The target is a DUF3016 domain-containing protein from Burkholderiales; the DUF label marks a domain of unknown function. The stretch modelled here may be only one domain of the protein.

Target sequence: MKKILLAVCLASLFSSSVYAGEAKLKWGNLDKFSDVQEGRDSREQFRERLTKEFGEVFNSLAKKLPDGYTLNVDVSDLDLAGDLRPGMSSWQIRIMTAVYWPRMNFSYELRNEKQEVVATGKEELRDMDYLNRVRMPSGNTQFDFEERMIQDWFKRQFASGTFPNKDAHKVAAQP

The binder is a 65-residue minibinder made of three helices. It began as this sequence: PSPAALREQRRMAAEVVALLRRLSPQKVASVREDAARYPSLPPEEADRLFSRVREYLEWLRRKAQ

The two are predicted to dock like this:
């Protein structure tokens, strides 16, 4: 009971605090990207879903960053997994073959809670073995391969210490 | 496509065939169907496919060492 009351009181005292890191994505000219072609959807609907879902992926992974940290991402190219080919009617479907691995180019800037730059980089992500890894659960998103590629990148940034992990001190401090 | 563009596409296909002969059939079986598409693709798509096929086969070759 005392622990719960103390936690509630402390939380109310920090009303202006940010409790997790966040990511903000900026997209280059999608017309110039290697492959962000829509299939069944209109171009406008597909691009809206693509930018929303990629933003959600980056933000979900950025939650491991310390409170108040911001990851700014400038996406300069995206090549979605698979190759868009004619379907049964006037719309196209993506065919996943070994030579059409997902690829993403972006630059990033990580700022701490004081908005000071603590990391920058340029990335050319590619998952050339994307069809030969452990099968992922079937999901509702057509960007599962790209999400996995981004998850692996974040894991590498946390493992190398380039990105600080907000829970690292809690694990190390436990007796 | 121009006669010059068709000759270039055939040259690219021949280069891919040469690379495939240096690798085991099992490792490259997934690539063969894509490589067969070269003659039917517009030049920009053929160039993109060629670059990807070559990069993939080189990656497989390095991985086998």
């Amino acid at each position: 009971m005392k622990k719960i009351l103390l936690a509630v009181c402390l939380a109310s005292l920090f009303s202006s605090s940010v409790y997790a890191g966040e990511a903000k994505l900026k997209w280059g000219n999608l017309d110039k990207f290697s492959d962000v072609q829509e299939g069944r959807d209109s171009r406008e609907q597909f691009r809206e879903r693509l930018t929303k879902e990629f933003g959600e992926v980056f933000n979900s992974l950025a939650k491991k960053l310390p409170d108040g940290y911001t990851l700014n991402v400038d996406v300069s190219d995206l090549d979605l997994a698979g190759d868009l080919r004619p379907g049964m009617s006037s719309w196209q479907i993506r065919i996943m073959t070994a030579v059409y691995w997902p690829r993403m180019n972006f630059s990033y800037e990580l700022r701490n809670e004081k908005q000071e730059v603590v990391a920058t980089g340029k990335e050319e992500l590619r998952d050339m073995d994307y069809l030969n890894r452990v099968r992922m659960p079937s999901g509702n998103t057509q960007f599962d391969f790209e999400e996995r590629m981004i998850q692996d990148w974040f894991k590498r940034q946390f493992a190398s210490g380039t990105f600080p992990n907000k829970d690292a001190h809690k694990v190390a401090a436990q007796p | 496509p121009s006669p010059a563009a068709l000759r270039e596409q055939r040259r690219m296909a021949a280069e891919v065939v040469a690379l495939l002969r240096r690798l085991s059939p099992q490792k490259v079986a997934s690539v063969r169907e894509d490589a067969a598409r070269y003659p039917s693709l517009p030049p920009e798509e053929a160039d993109r496919l060629f670059s990807r096929v070559r990069e993939y086969l080189e990656w497989l070759r390095r991985k086998a060492q």

The site on the target combines charge with exposed greasy and aromatic surface. Its strands carry Asp79, Asp83, Arg85, Arg103 and Arg126. Loops supply Asp35, Gly82, the run from Thr97 to Trp101, and Met128 and Asp129, while Leu131 and Asn132 sit on a helix at the edge. The binder met this surface with helices 2 and 3. Nothing was tested at the bench: the structures, and the effects described for each change, all came from a structure prediction model. Each candidate was compared with the running best, which at first was the starting design.

The first candidate had lysine in place of Arg37, on the binder's helix 2. The arginine formed a salt bridge with the target's Asp83 and lay against the target's Arg85, a neighbor of like charge. The candidate ranked worse, and the running best stayed as it was. Lys37 kept the positive charge but lost the modelled pairing with Asp83, leaving only the unfavorable closeness to Arg85. That loss is the likely reason.

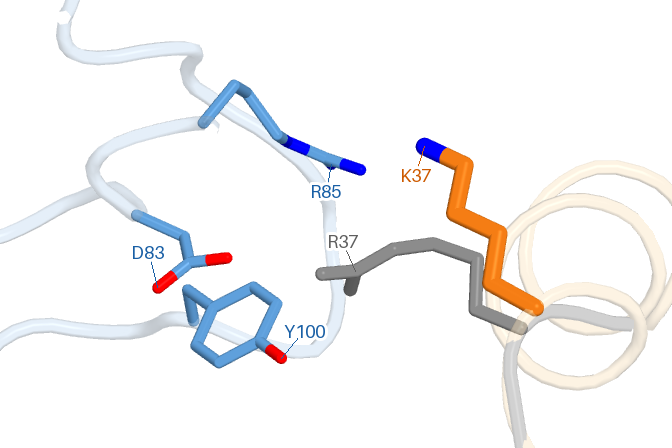
Lysine (orange) in place of the binder's Arg37 (gray), with the target's Asp83, Arg85 and Tyr100 in blue. The close-ups each come from a single predicted structure, whose polar contacts are dashed; the text goes by what most predictions agree on, which may be fewer bonds.

The next candidate carried two replacements: alanine in place of Val31 on helix 2, and alanine in place of Arg52 on helix 3. Val31 touched the target's Val99. Arg52 did much more, with a salt bridge to Asp79, hydrogen bonds to the backbone of Val99 and Trp101, and contact with the Tyr100 and Trp101 side chains, though it also sat near the like-charged Arg103. The predicted effect was strongly negative, and the pair was dropped. The model no longer placed the binder with confidence, so no new contacts can be read. Alanine is too small and uncharged to replace what Arg52 did, but the shares of the two changes can't be separated.

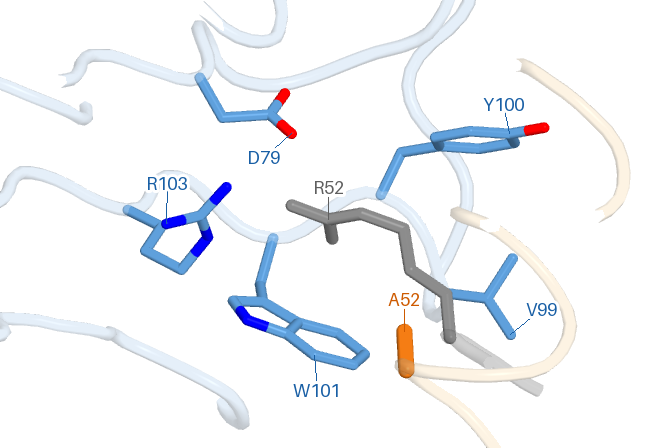
Alanine in place of the binder's Arg52, laid onto the earlier design's pose, near the target's Asp79, Val99, Tyr100, Trp101 and Arg103.

Then came isoleucine in place of Arg52, together with asparagine in place of Lys63, near the end of helix 3. Arg52 had the contacts just described, and Lys63 formed a salt bridge with the target's Asp129. This candidate ranked far worse, and the starting design remained the running best. Again the predicted placement was too uncertain to interpret. Both replacements removed a positive charge that had faced a target aspartate, which probably hurt, though not in known proportions.

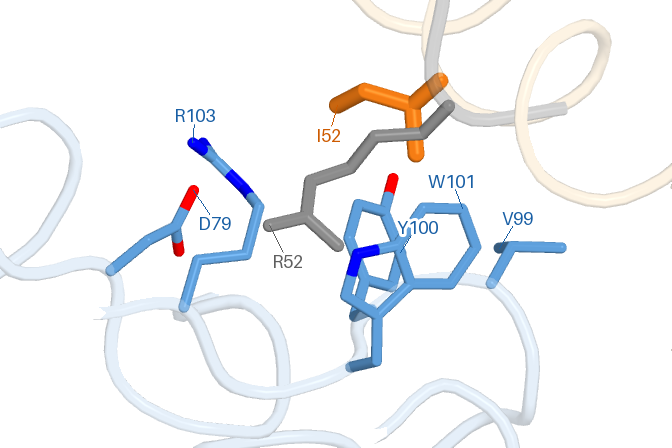
Isoleucine in place of the binder's Arg52, near the target's Asp79, Val99, Tyr100, Trp101 and Arg103.

Helix 2 took both changes in the following candidate: glycine in place of Asp34 and glutamate in place of Arg37. Asp34 formed a salt bridge with the target's Arg85, hydrogen-bonded to Thr97 and touched Val99. Arg37 paired with Asp83 beside Arg85. A large drop in rank followed, and neither replacement was kept. No reliable set of contacts came out of the model. Glycine has no side chain to meet Arg85, and glutamate would bring a negative charge toward Asp83, so a clash of charges is a reasonable inference for the pair.

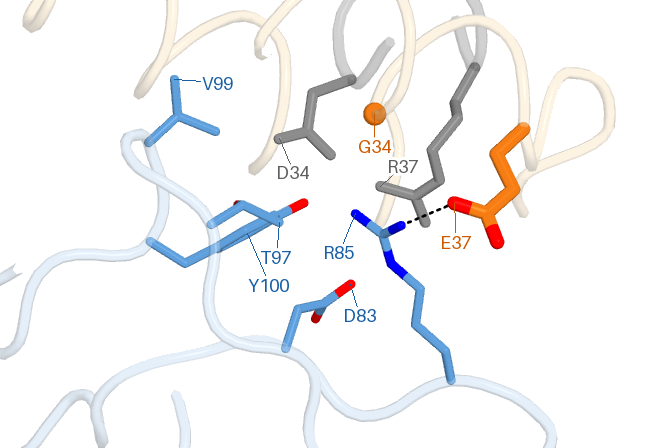
Glycine in place of the binder's Asp34 and glutamate in place of Arg37, near the target's Asp83, Arg85, Thr97, Val99 and Tyr100.

Glutamine in place of Arg37 was next combined with isoleucine in place of Arg52. The two arginines held the salt bridges to Asp83 and Asp79 respectively, and Arg52 also reached the backbone of Val99 and Trp101. The candidate ranked far worse, so the running best did not change. The predicted complex lost its definition, and the contacts of the new side chains are unknown. Two positive charges had gone from a site with several aspartates, which may explain the fall.

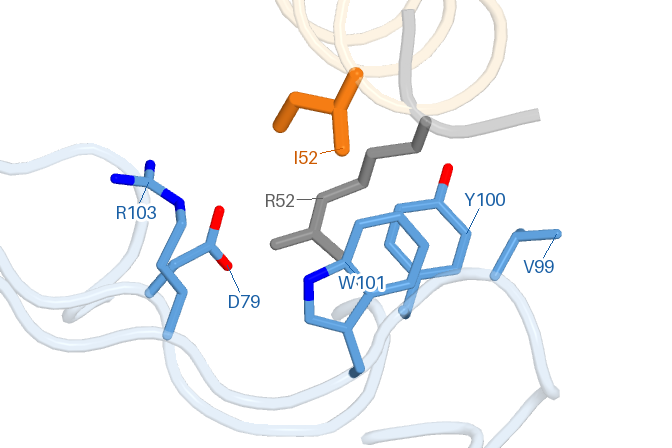
Isoleucine in place of the binder's Arg52, laid onto the earlier design's pose, near the target's Asp79, Val99, Tyr100, Trp101 and Arg103.

Another pair followed: valine in place of Asp34 and tyrosine in place of Arg52. Asp34 was the partner of the target's Arg85 and Thr97; Arg52 was the partner of Asp79 and lay against Tyr100 and Trp101. For this pair the predicted effect was again strongly negative, and both changes were discarded. The model gave no dependable placement. Tyrosine could in principle suit an aromatic neighborhood, but it carries no charge for Asp79, just as valine carries none for Arg85.

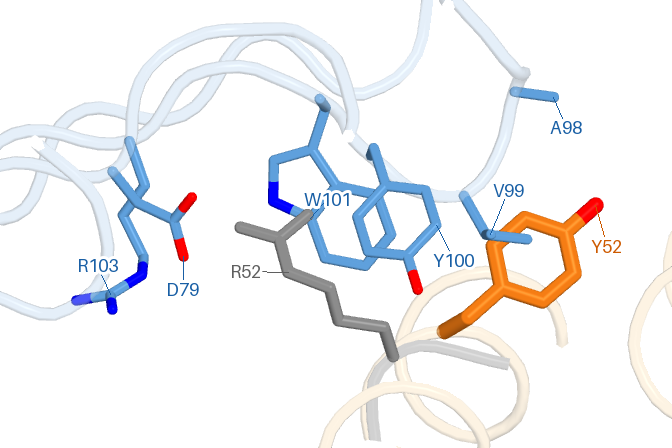
Tyrosine in place of the binder's Arg52, laid onto the earlier design's pose, near the target's Asp79, Ala98, Val99, Tyr100, Trp101 and Arg103.

The next candidate was a single replacement, valine in place of Arg52, which tested that position by itself. At stake were the salt bridge to Asp79, the hydrogen bonds to the target's backbone at Val99 and Trp101, and the contact with Tyr100 and Trp101. It ranked far worse, and the running best stood. With nothing else altered, the loss of a confident placement traces to this one change. Valine is short and nonpolar, so it likely could not replace the charge and hydrogen bonding of the arginine.

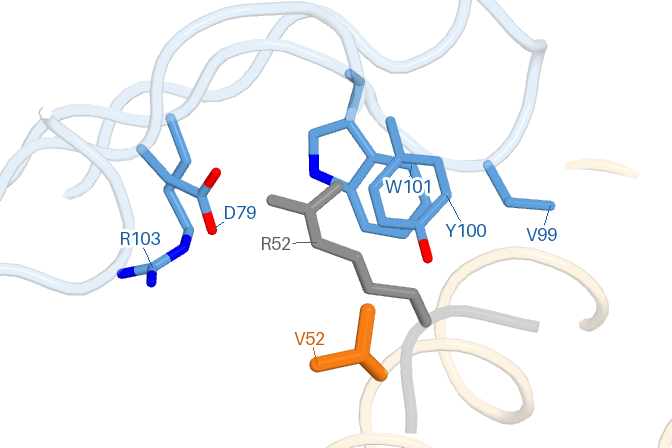
Valine in place of the binder's Arg52, laid onto the earlier design's pose, near the target's Asp79, Val99, Tyr100, Trp101 and Arg103.

Methionine in place of Arg52 was then joined by leucine in place of Glu55, one turn further along helix 3. Glu55 touched the target's Trp101 and formed a salt bridge with Arg126, while Arg52 had its usual set of contacts. The pair fell far behind the running best and was not carried forward. Its interface could not be read with confidence. Methionine is long and flexible but has no charge to offer Asp79; what the leucine contributed remains open.

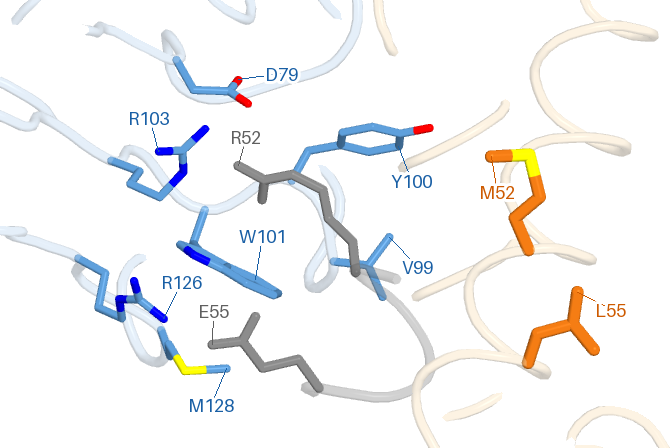
Methionine in place of the binder's Arg52 and leucine in place of Glu55, laid onto the earlier design's pose, near the target's Asp79, Tyr100, Trp101, Arg103 and Arg126.

Glutamate in place of Ser51, also on helix 3, came next. The serine made no steady contact with the target. The candidate ranked about level with the running best, which was kept. Glu51 made no steady contact either, which fits the lack of a clear effect.

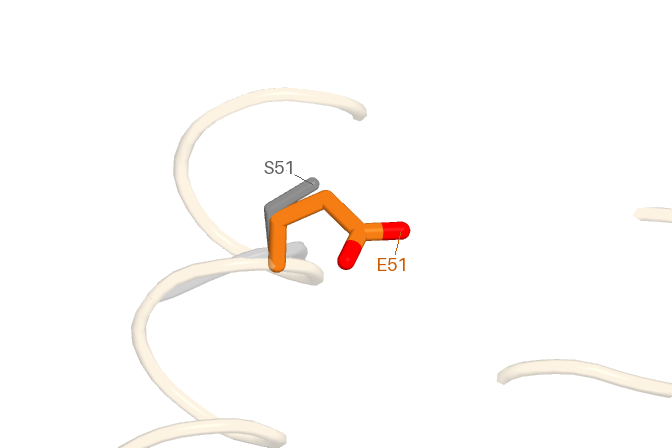
Glutamate in place of the binder's Ser51, with no target residue close enough to be drawn.

Lysine in place of Arg37 then returned, this time with glutamine in place of Arg52. The old residues formed the salt bridges to Asp83 and Asp79, and Arg52 added its backbone hydrogen bonds and aromatic contacts. The result was a far worse rank, and the starting design was still the one to beat. The model could not settle on a placement. Glutamine is polar and can hydrogen-bond, but it is neutral, so the salt bridge with Asp79 was no longer possible.

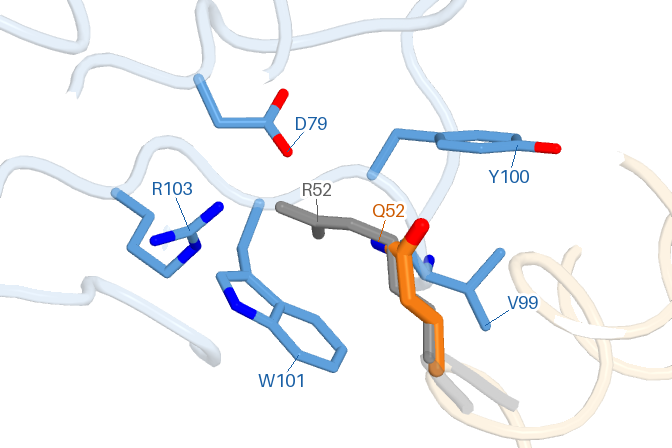
Glutamine in place of the binder's Arg52, near the target's Asp79, Val99, Tyr100, Trp101 and Arg103.

The following candidate changed helix 3 twice, with isoleucine in place of Glu55 and tyrosine in place of Trp59. Glu55 touched Trp101 and paired with Arg126; Trp59 lay against the target's Met128 and Asp129. It ranked better and became the running best, so both replacements were carried forward. Ile55 kept the contact with Trp101 but gave up the salt bridge with Arg126. Tyr59 kept both of the tryptophan's contacts and gained a hydrogen bond to Asp129. That bond may have helped, but the changes arrived together and neither can be credited alone.

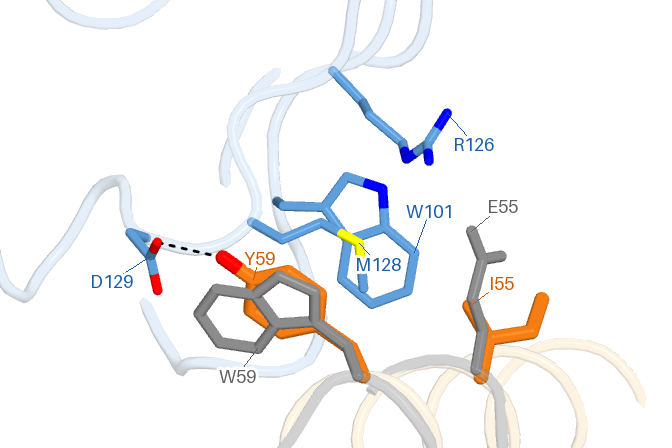
Isoleucine in place of the binder's Glu55 and tyrosine in place of Trp59, near the target's Trp101, Arg126, Met128 and Asp129.

Alanine in place of the new Tyr59 was tried on that design. The tyrosine touched Met128 and Asp129 and hydrogen-bonded to the latter. The candidate ranked far worse, and Tyr59 was retained. Ala59 only grazed Met128, the binder shifted on the target, and Arg48 lost its salt bridge with Asp35. The small side chain probably left too little contact at this end of the helix.

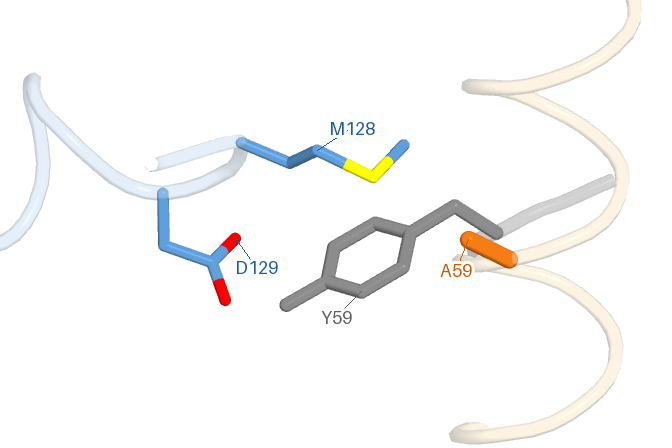
Alanine in place of the binder's Tyr59, near the target's Met128 and Asp129.

Two arginines were replaced next: serine for Arg37 and alanine for Arg48. Arg37 paired with Asp83, and Arg48 formed salt bridges with Asp35 and Asp79 while lying against Tyr100. The predicted effect was strongly negative, leaving the running best in place. Neither new residue held a steady contact, and Arg52 lost its touch on Trp101 along with a hydrogen bond to that residue's backbone. Removing two positive charges from an acidic patch is the likely cause, with the shares unresolved.

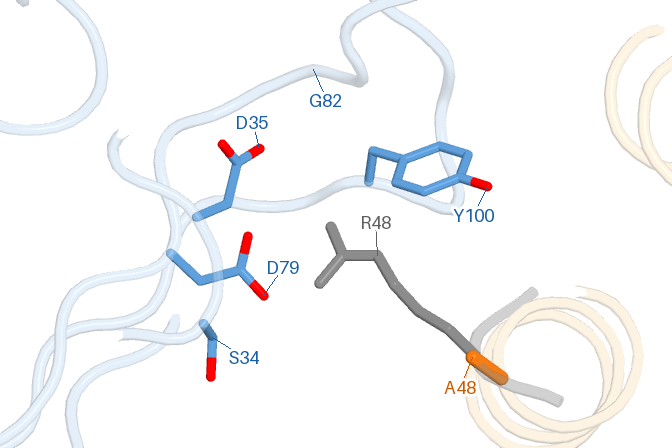
Alanine in place of the binder's Arg48, near the target's Asp35, Asp79, Gly82 and Tyr100.

Histidine in place of Tyr56, on helix 3, was a lone change. In the running best, the tyrosine touched the target's Ala98, Val99, Trp101 and Met128. The candidate ranked worse and was set aside. His56 kept all of those contacts except Ala98, and Arg48 gained a salt bridge with Asp83, which did not make up the difference. Histidine's smaller, more polar ring may suit this largely greasy pocket less well.

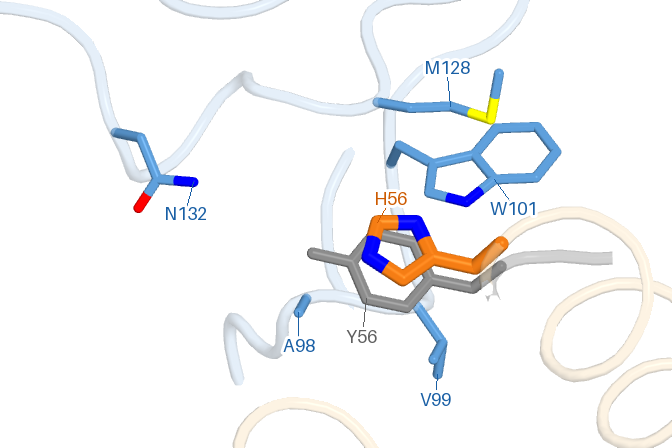
Histidine in place of the binder's Tyr56, near the target's Ala98, Val99, Trp101, Met128 and Asn132.

The same histidine in place of Tyr56 was then paired with histidine in place of Arg48. Tyr56 had its four contacts, and Arg48 its salt bridges with Asp35 and Asp79 and its contact with Tyr100. This pair also ranked worse, and the running best was unchanged. His48 made only slight contact with Asp79 and Tyr100. His56 touched all four of the tyrosine's partners this time, Ile55 gained Met128, and Arg52 lost Val99. The weakened hold on the aspartates is a plausible factor, but the pair doesn't isolate it.

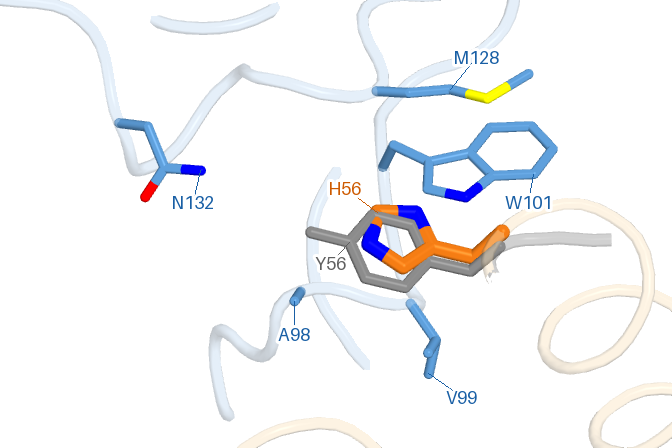
Histidine in place of the binder's Tyr56, near the target's Ala98, Val99, Trp101, Met128 and Asn132.

Isoleucine in place of Arg52 was now tried by itself on the improved design. Here the arginine paired with Asp79, hydrogen-bonded to the backbone of Val99 and Trp101, and touched Val99, Tyr100 and Trp101. The candidate ranked far worse, and Arg52 stayed. The model again lost any confident placement. As no other residue had changed, the missing charge and hydrogen bonding are the natural suspects.

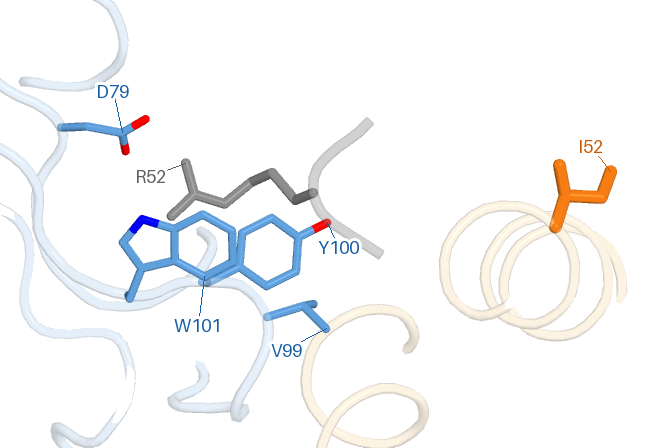
Isoleucine in place of the binder's Arg52, laid onto the earlier design's pose, near the target's Asp79, Val99, Tyr100 and Trp101.

Leucine in place of Gln9 changed helix 1, at a position with no steady contact with the target. The candidate ranked better and became the running best. Leu9 did not touch the target either. Elsewhere, Lys27 gained contact with Ala98 and a hydrogen bond to Asn132, and Ser30 came to rest on Thr97, while Val31 lost Val99. These shifts accompanied the gain, but the contacts don't show how a residue away from the interface produced it.

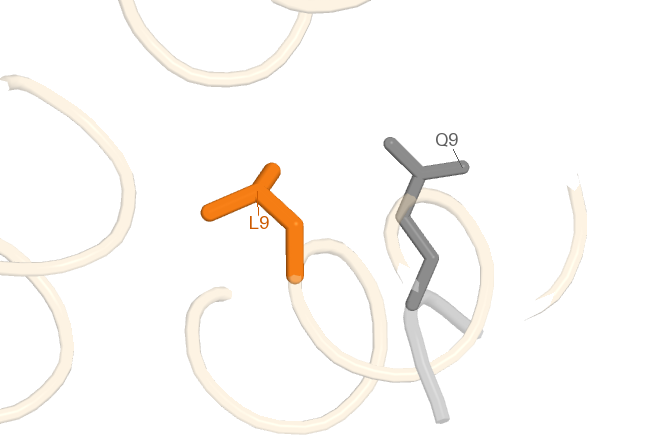
Leucine in place of the binder's Gln9, with the old binder laid onto the new pose and no target residue close enough to be drawn.

One more candidate put glutamine in place of Arg37 and alanine in place of Val53. Arg37 paired with Asp83 and lay beside Arg85, while Val53, on helix 3, made only marginal contact with Val99. It ranked worse, and the running best was kept. Gln37 found a hydrogen bond to Arg85 but lost the salt bridge with Asp83, and Ala53 made no steady contact. The lost charge pairing is a likely contributor, though the smaller residue at 53 may also have mattered.

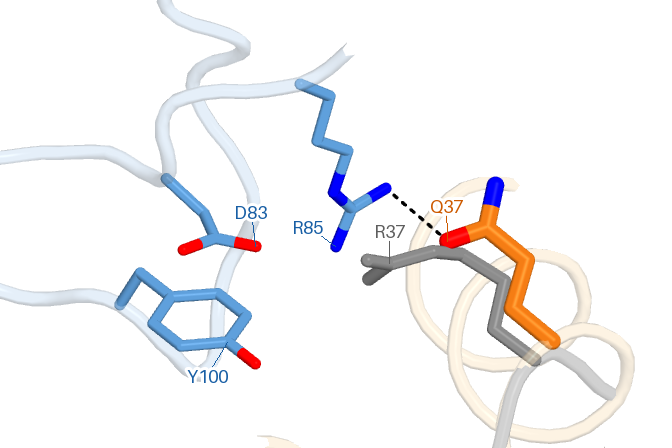
Glutamine in place of the binder's Arg37, near the target's Asp83, Arg85 and Tyr100.

The best design overall was therefore the one carrying isoleucine at 55, tyrosine at 59 and leucine at 9. It ranked far better than the start, with a confidently predicted interface. Final sequence: PSPAALRELRRMAAEVVALLRRLSPQKVASVREDAARYPSLPPEEADRLFSRVRIYLEYLRRKAQ

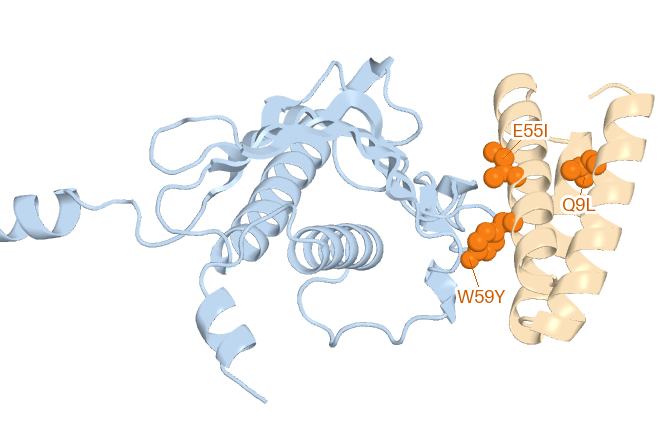
The whole final complex, with the target in pale blue, the binder in pale orange, and the side chains that differ from the start as orange spheres.

What the predictions favor, for this target, is a binder whose positive charges meet its aspartates while greasy and aromatic side chains cover the loop from Val99 to Trp101 and the neighboring Met128. Position 52 was the clearest case. It wants arginine, which pairs with Asp79 and also reaches the loop's backbone; valine and isoleucine each ranked far worse alone, and every other substitute tried there failed in company. Arginine is also favored at 37, opposite Asp83, since even lysine alone ranked worse. Arginine at 48, facing Asp35 and Asp79, looks valuable too, but it was only ever changed alongside another residue. The same caution applies to aspartate at 34, facing Arg85, and lysine at 63, facing Asp129.

Position 56 favors tyrosine over histidine. Position 59 needs a sizable aromatic: tyrosine served well beside Met128 and Asp129, and alanine was costly. Isoleucine at 55 was compatible with a better rank, so the salt bridge with Arg126 appears dispensable in that setting, though its separate effect is unknown. Position 51 tolerated a change without clear effect, while leucine at 9 is a reminder that residues away from the interface can matter for reasons the contacts don't reveal. The main things to avoid are neutral side chains at 52 and a small one at 59.